# Binding a mixed surface on ATP phosphoribosyltransferase

A site made of charged side chains, aromatic rings and exposed loop backbone poses a problem of balance: a binder has to cover the nonpolar parts while compensating the polar groups for the water it displaces. Here the site belongs to ATP phosphoribosyltransferase from Sclerotiniaceae, and its partner is a 93-residue minibinder.

Target sequence: MSASSNSQTRYKLVYRVLPSHLSATKDAIFAVGGGVYADGKYIKVCFEIPGFGQFLPVAEKGAVPHTGKVGVLERTEEVLVHILCTGEEVTRKAVEALKRTHPYEEVSYEVYKLEDF

Starting binder: MTLEEARKIHEEIMERFFPEVDLEELAMMGVAETKEVMAEELKKLSPEERKEVYELAKKMVALLKQNFPGSQHPEIQFHLKTGKAIIRYLESQ

All structures and binding effects are computed estimates, untested by experiment. Each variant carries substitutions in the reference, the best binder so far.

## Helix 5 and the target's acidic loop

Binder K84, in helix 5, lies against target E105 and forms a salt bridge with E106. Which way does predicted affinity move with K to E at position 84?

Downward. The variant has no reliable bound placement, plausibly because a carboxylate repels the glutamates that lysine attracts.

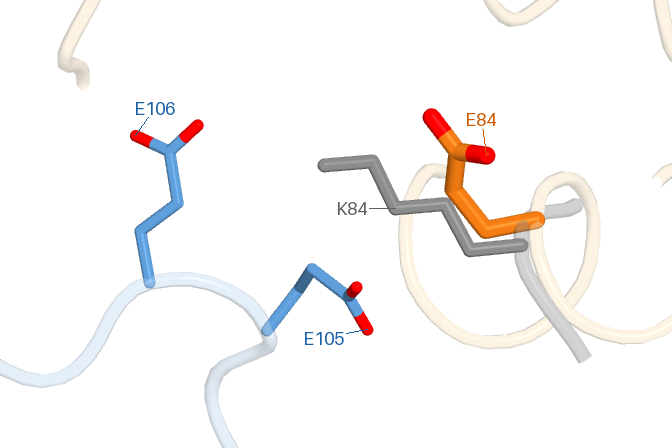
K to E at position 84 beside target E105 and E106, with the old side chain gray, the new one orange and target residues blue. Only one of the repeated predictions is pictured each time, with dashes for its possible hydrogen bonds; the text counts only contacts that most of the models share.

Binder M1 grazes target H66, while binder Q77 rests on target Y104 and hydrogen-bonds to the backbone of E105 and E106. What is the binding outcome of M to N at position 1 with Q to K at position 77?

A predicted reduction, with the bound arrangement uncertain. Losing the glutamine's hydrogen bonds is a likely cause, though the substitutions are not separated.

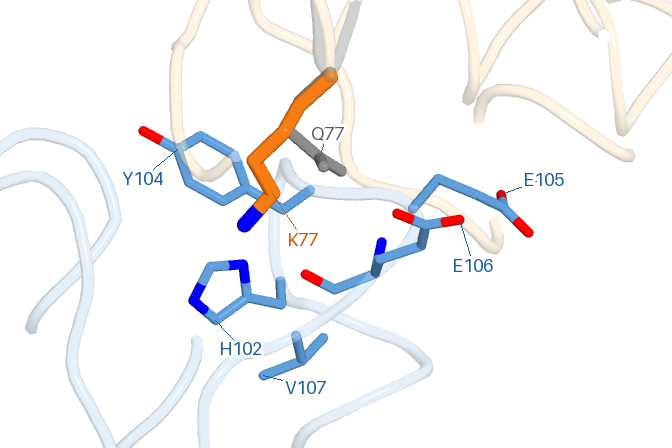
Q to K at position 77, overlaid on the earlier pose near target Y104, E105 and E106.

The reference still has Q77 against target Y104 and the adjoining backbone. Would S in its place, Q to S at position 77, mature affinity?

No, it erodes predicted affinity, and no dependable pose emerges. Serine is polar but probably too short to reproduce glutamine's packing and hydrogen bonds.

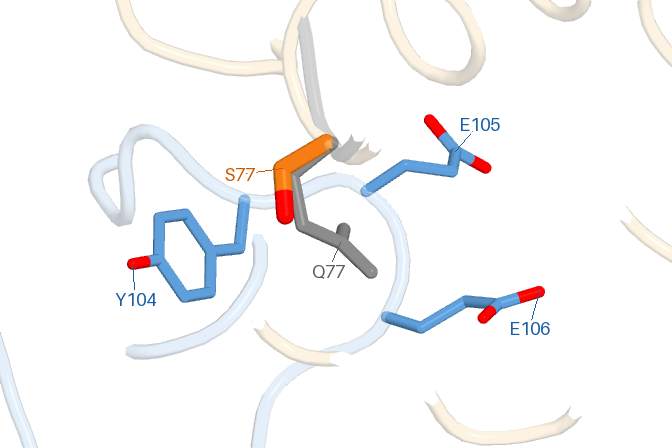
Q to S at position 77, overlaid on the earlier pose near target Y104, E105 and E106.

## Helix 4 and the loop before helix 3

Binder Q66, in helix 4, only brushes target E60. Is Q to K at position 66 predicted to strengthen or weaken binding?

Neither; predicted binding stays about the same, and the starting design remains the reference. Despite the nearby opposite charge, the lysine finds no lasting partner.

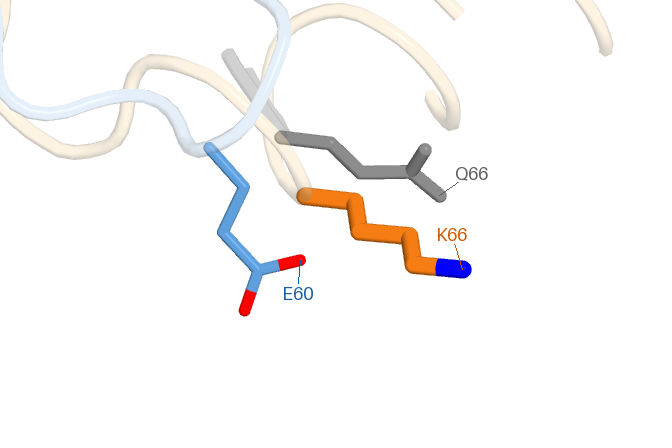
Q to K at position 66, with target E60.

Binder loop residue G30 skims target H21 and R100 through P103, while binder E49, in helix 4, has no persistent target contact. Is G to N at position 30 with E to Q at position 49 likely to strengthen binding?

Yes, that is the prediction, and this variant becomes the reference. N30 settles against target T101, while Q49 stays out of steady contact. Binder K81 gains a hydrogen bond to the backbone of target P103, and binder P74 loses its packing against target T76. Asparagine may fill space that glycine leaves empty, but neither substitution can be credited alone.

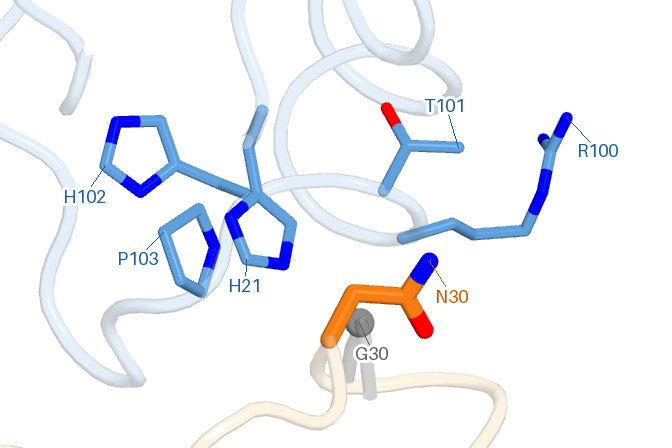
G to N at position 30, with target H21 and R100 through P103.

Binder N67, in helix 4, leans on target E60. Where does N to V at position 67 move affinity?

Nowhere; computed affinity stays put, and N67 is retained. Valine gives up E60 and merely grazes target V70, suggesting that the original contact contributes little.

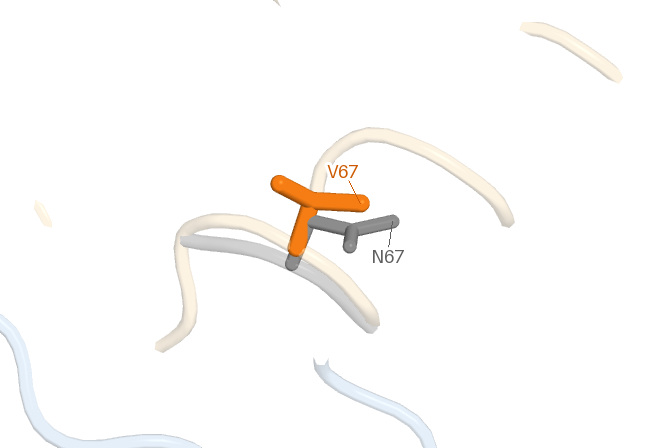
N to V at position 67, with the old binder overlaid on the new pose and no target residue close enough to draw.

Binder loop residue M29 lightly touches target H21 and P103, and binder N67 still meets target E60. What comes of M to V at position 29 with N to D at position 67?

Modelled binding declines. V29 keeps the same light contacts, while D67 has no steady ones. Since valine at 67 loses E60 harmlessly, repulsion between aspartate and that glutamate is a better explanation than lost packing, although V29 could also be responsible.

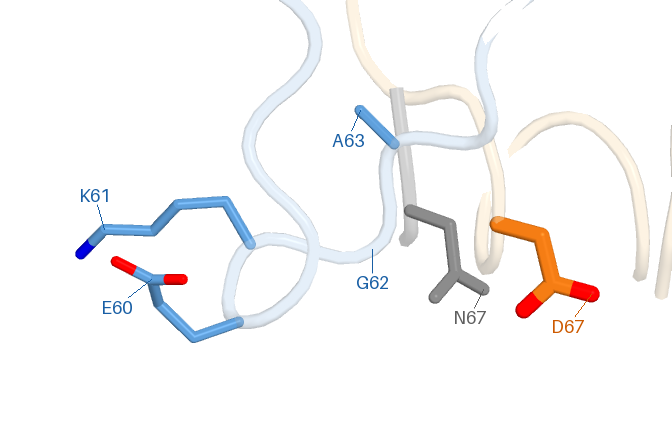
N to D at position 67, with target E60 through A63.

## Helix 5 and the loop leading into it

Binder K81, in helix 5, hydrogen-bonds to the backbone of target P103. Would K to I at position 81 count as affinity-maturing?

No, predicted affinity falls sharply, and the binder cannot be placed with confidence. Isoleucine's side chain has no donor for a backbone carbonyl, which probably accounts for the loss.

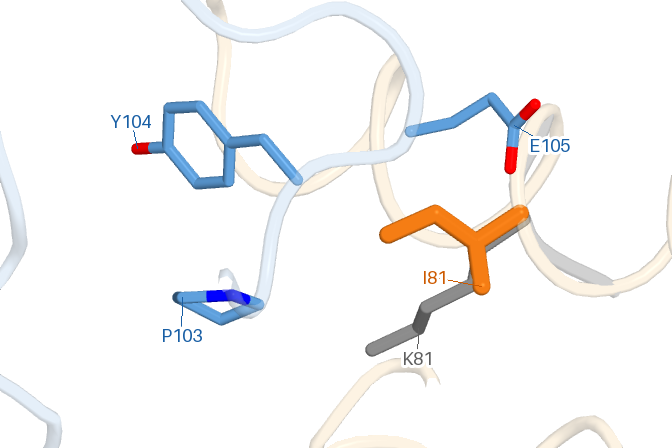
K to I at position 81, overlaid on the earlier pose near target P103, Y104 and E105.

Binder loop residue Q72 lies against target Y104, bonds to it through its own backbone, and hydrogen-bonds to the backbone of target E106. Should Q to L at position 72 strengthen or weaken binding?

Neither; the prediction is about level. Leucine rests on target F55 instead, so nonpolar packing may offset the lost hydrogen bonds.

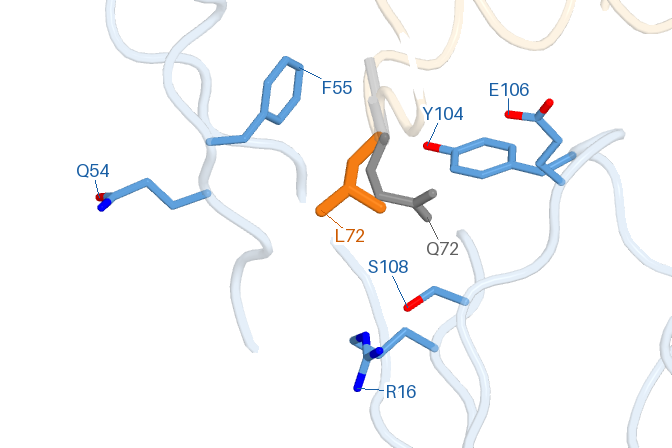
Q to L at position 72, with target F55, Y104 and E106.

The reference keeps Q72 and its contacts with target Y104 and E106. Is Q to V at position 72 likely to strengthen binding?

No, it is predicted to be neutral and is not kept. Valine packs against target Q54 and F55 and preserves the backbone bond to Y104. Binder S71 and P74 gain packing with target F55 and T76, respectively. Again, one set of contacts seems to stand in for another.

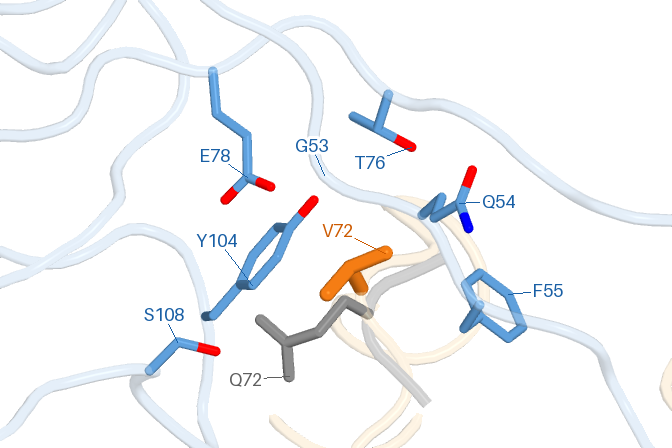
Q to V at position 72, with target Q54, F55, T76 and Y104.

Binder K81 still donates its hydrogen bond to the backbone of target P103. In which direction does affinity go with K to R at position 81?

Upward, by a large predicted margin, making this the reference. Arginine keeps the P103 bond, while binder P74 regains target T76 and binder H73 loses its packing against target F55. The longer side chain and its guanidinium may reach the carbonyl with better geometry, but the contacts alone do not explain so large a gain.

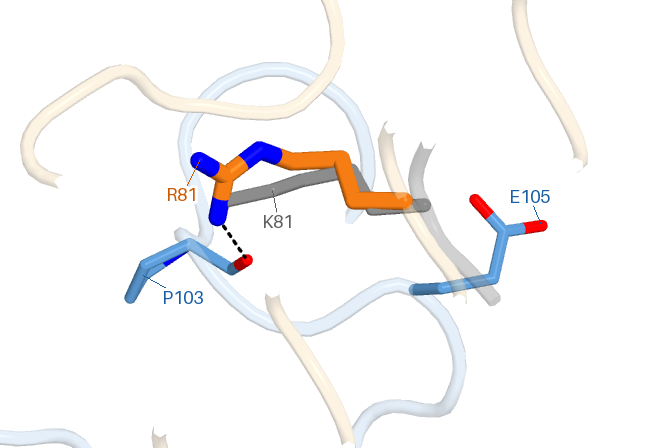
K to R at position 81, with target P103 and E105.

## Helices 2 and 4 and their adjoining loops

In this reference, binder K65 of helix 4 makes only glancing contact with target E106. What does K to H at position 65 do to binding?

No meaningful shift is predicted, so K65 stays. Histidine hydrogen-bonds to E106, and binder Q72 gains packing against target S108. These additions may simply balance the loss of lysine's charge.

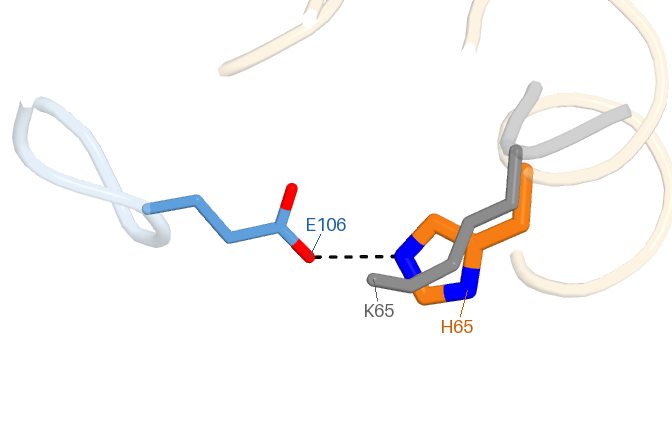
K to H at position 65, with target E106.

In the binder's loops, N30 sits against target T101 and P69 brushes target V58. Would N to W at position 30 with P to W at position 69 mature affinity?

No, computed affinity erodes severely, leaving no trustworthy pose. Tryptophan may be too bulky at 30, or replacing proline may disturb the other loop; the blame cannot be assigned.

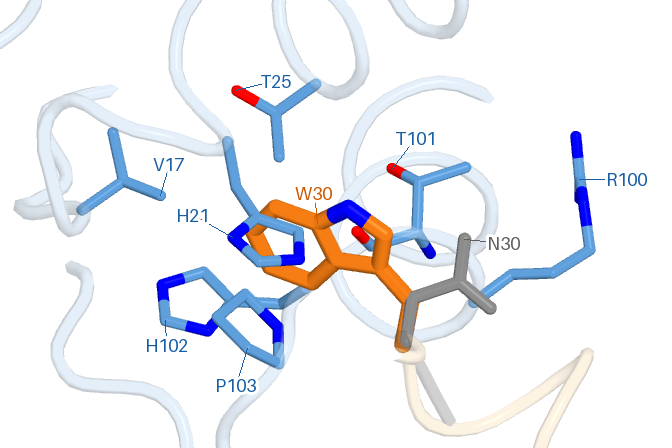
N to W at position 30, overlaid on the earlier pose near target H21, T101 and H102.

Binder M60, in helix 4, has no sustained contact with the target. Is M to F at position 60 expected to strengthen or weaken binding?

It is predicted to strengthen it, and F60 joins the reference. Phenylalanine makes no sustained target contact either, so the interface offers no explanation. Better packing within the binder is one possibility.

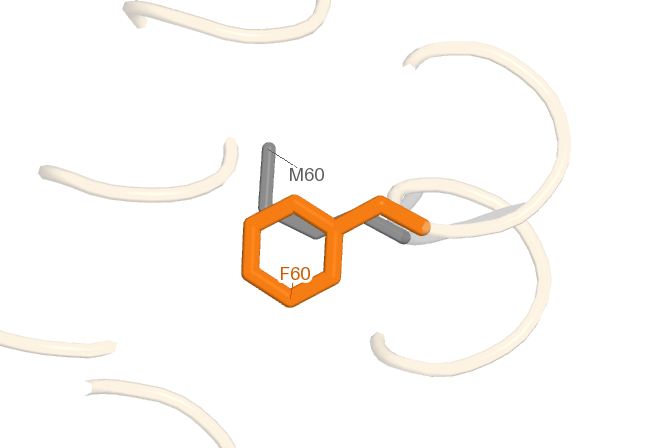
M to F at position 60, with no target residue near enough to draw.

Binder N30 now nestles against target T101 and H102, and binder R81 bonds to the backbone of target P103. Is N to W at position 30 with R to M at position 81 likely to strengthen binding?

No, predicted binding is far weaker, with no convincing bound arrangement. Methionine cannot supply arginine's hydrogen bond, and tryptophan may crowd the target loop. Both ideas fit earlier variants, but neither is isolated here.

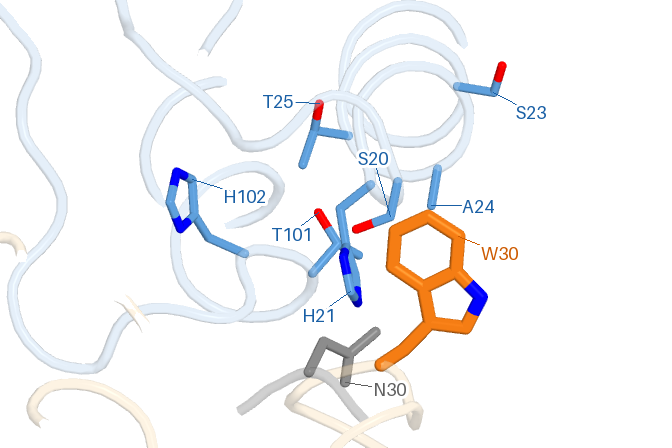
N to W at position 30, overlaid on the earlier pose near target H21, A24, T101 and H102.

Binder M28, in helix 2, hydrogen-bonds through its backbone to target H21. Which way does affinity move with M to Q at position 28?

Predicted affinity holds steady, and M28 is kept. The H21 bond survives, presumably because it needs no particular side chain. Binder V31 adds a backbone-to-backbone bond with target R100, without evident benefit.

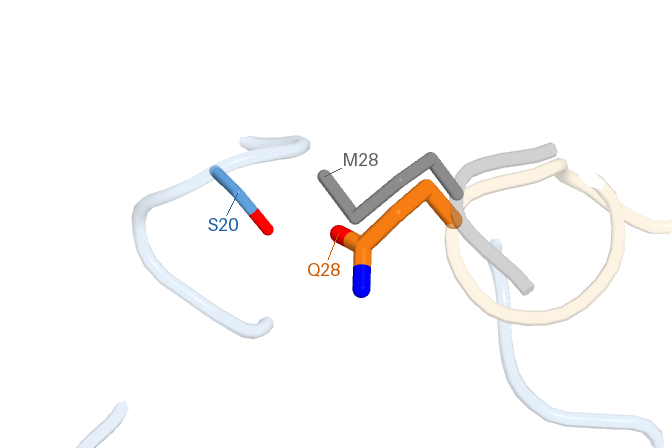
M to Q at position 28, with target S20.

## The whole interface

The best design carries G to N at position 30, E to Q at position 49, M to F at position 60 and K to R at position 81. Its interface is modelled with confidence, and its predicted binding is far better than the starting binder's.

Final binder: MTLEEARKIHEEIMERFFPEVDLEELAMMNVAETKEVMAEELKKLSPEQRKEVYELAKKFVALLKQNFPGSQHPEIQFHLRTGKAIIRYLESQ

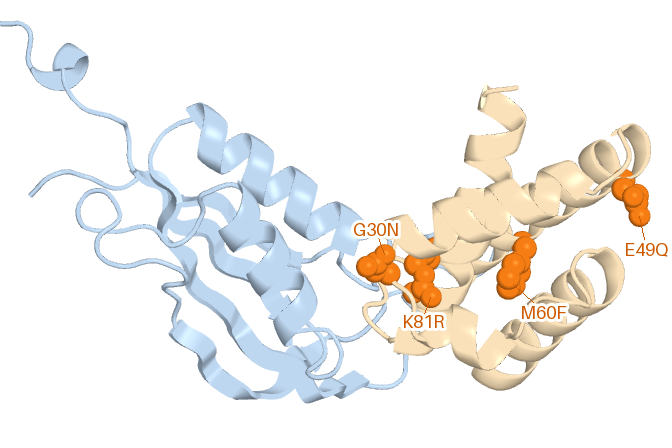
The final complex, with the target pale blue, the binder pale orange and side chains that differ from the start as orange spheres.

The predictions favor a binder whose helix 5 presents long polar side chains to the target loop from P103 to E106. That means glutamine at 77 for the loop backbone, a donor at 81 for P103, with arginine preferred to lysine, and positive charge near the glutamates, supplied by K84 and the unvaried R88. Alongside, binder V31 and A32 pair with the backbone of target H102 and R100, and binder P74 packs against target L18, T76 and Y104.

The predictions also favor N30 with Q49, tested only together, and phenylalanine at 60, outside the contact surface. Position 72 accepts glutamine, leucine or valine, and the single substitutions at 28, 65, 66 and 67 change little. The models argue against an acid at 84, a short side chain at 77 and a nonpolar one at 81. Less certainly, because the evidence comes from paired substitutions, they disfavor lysine at 77, aspartate at 67 and tryptophan at 30.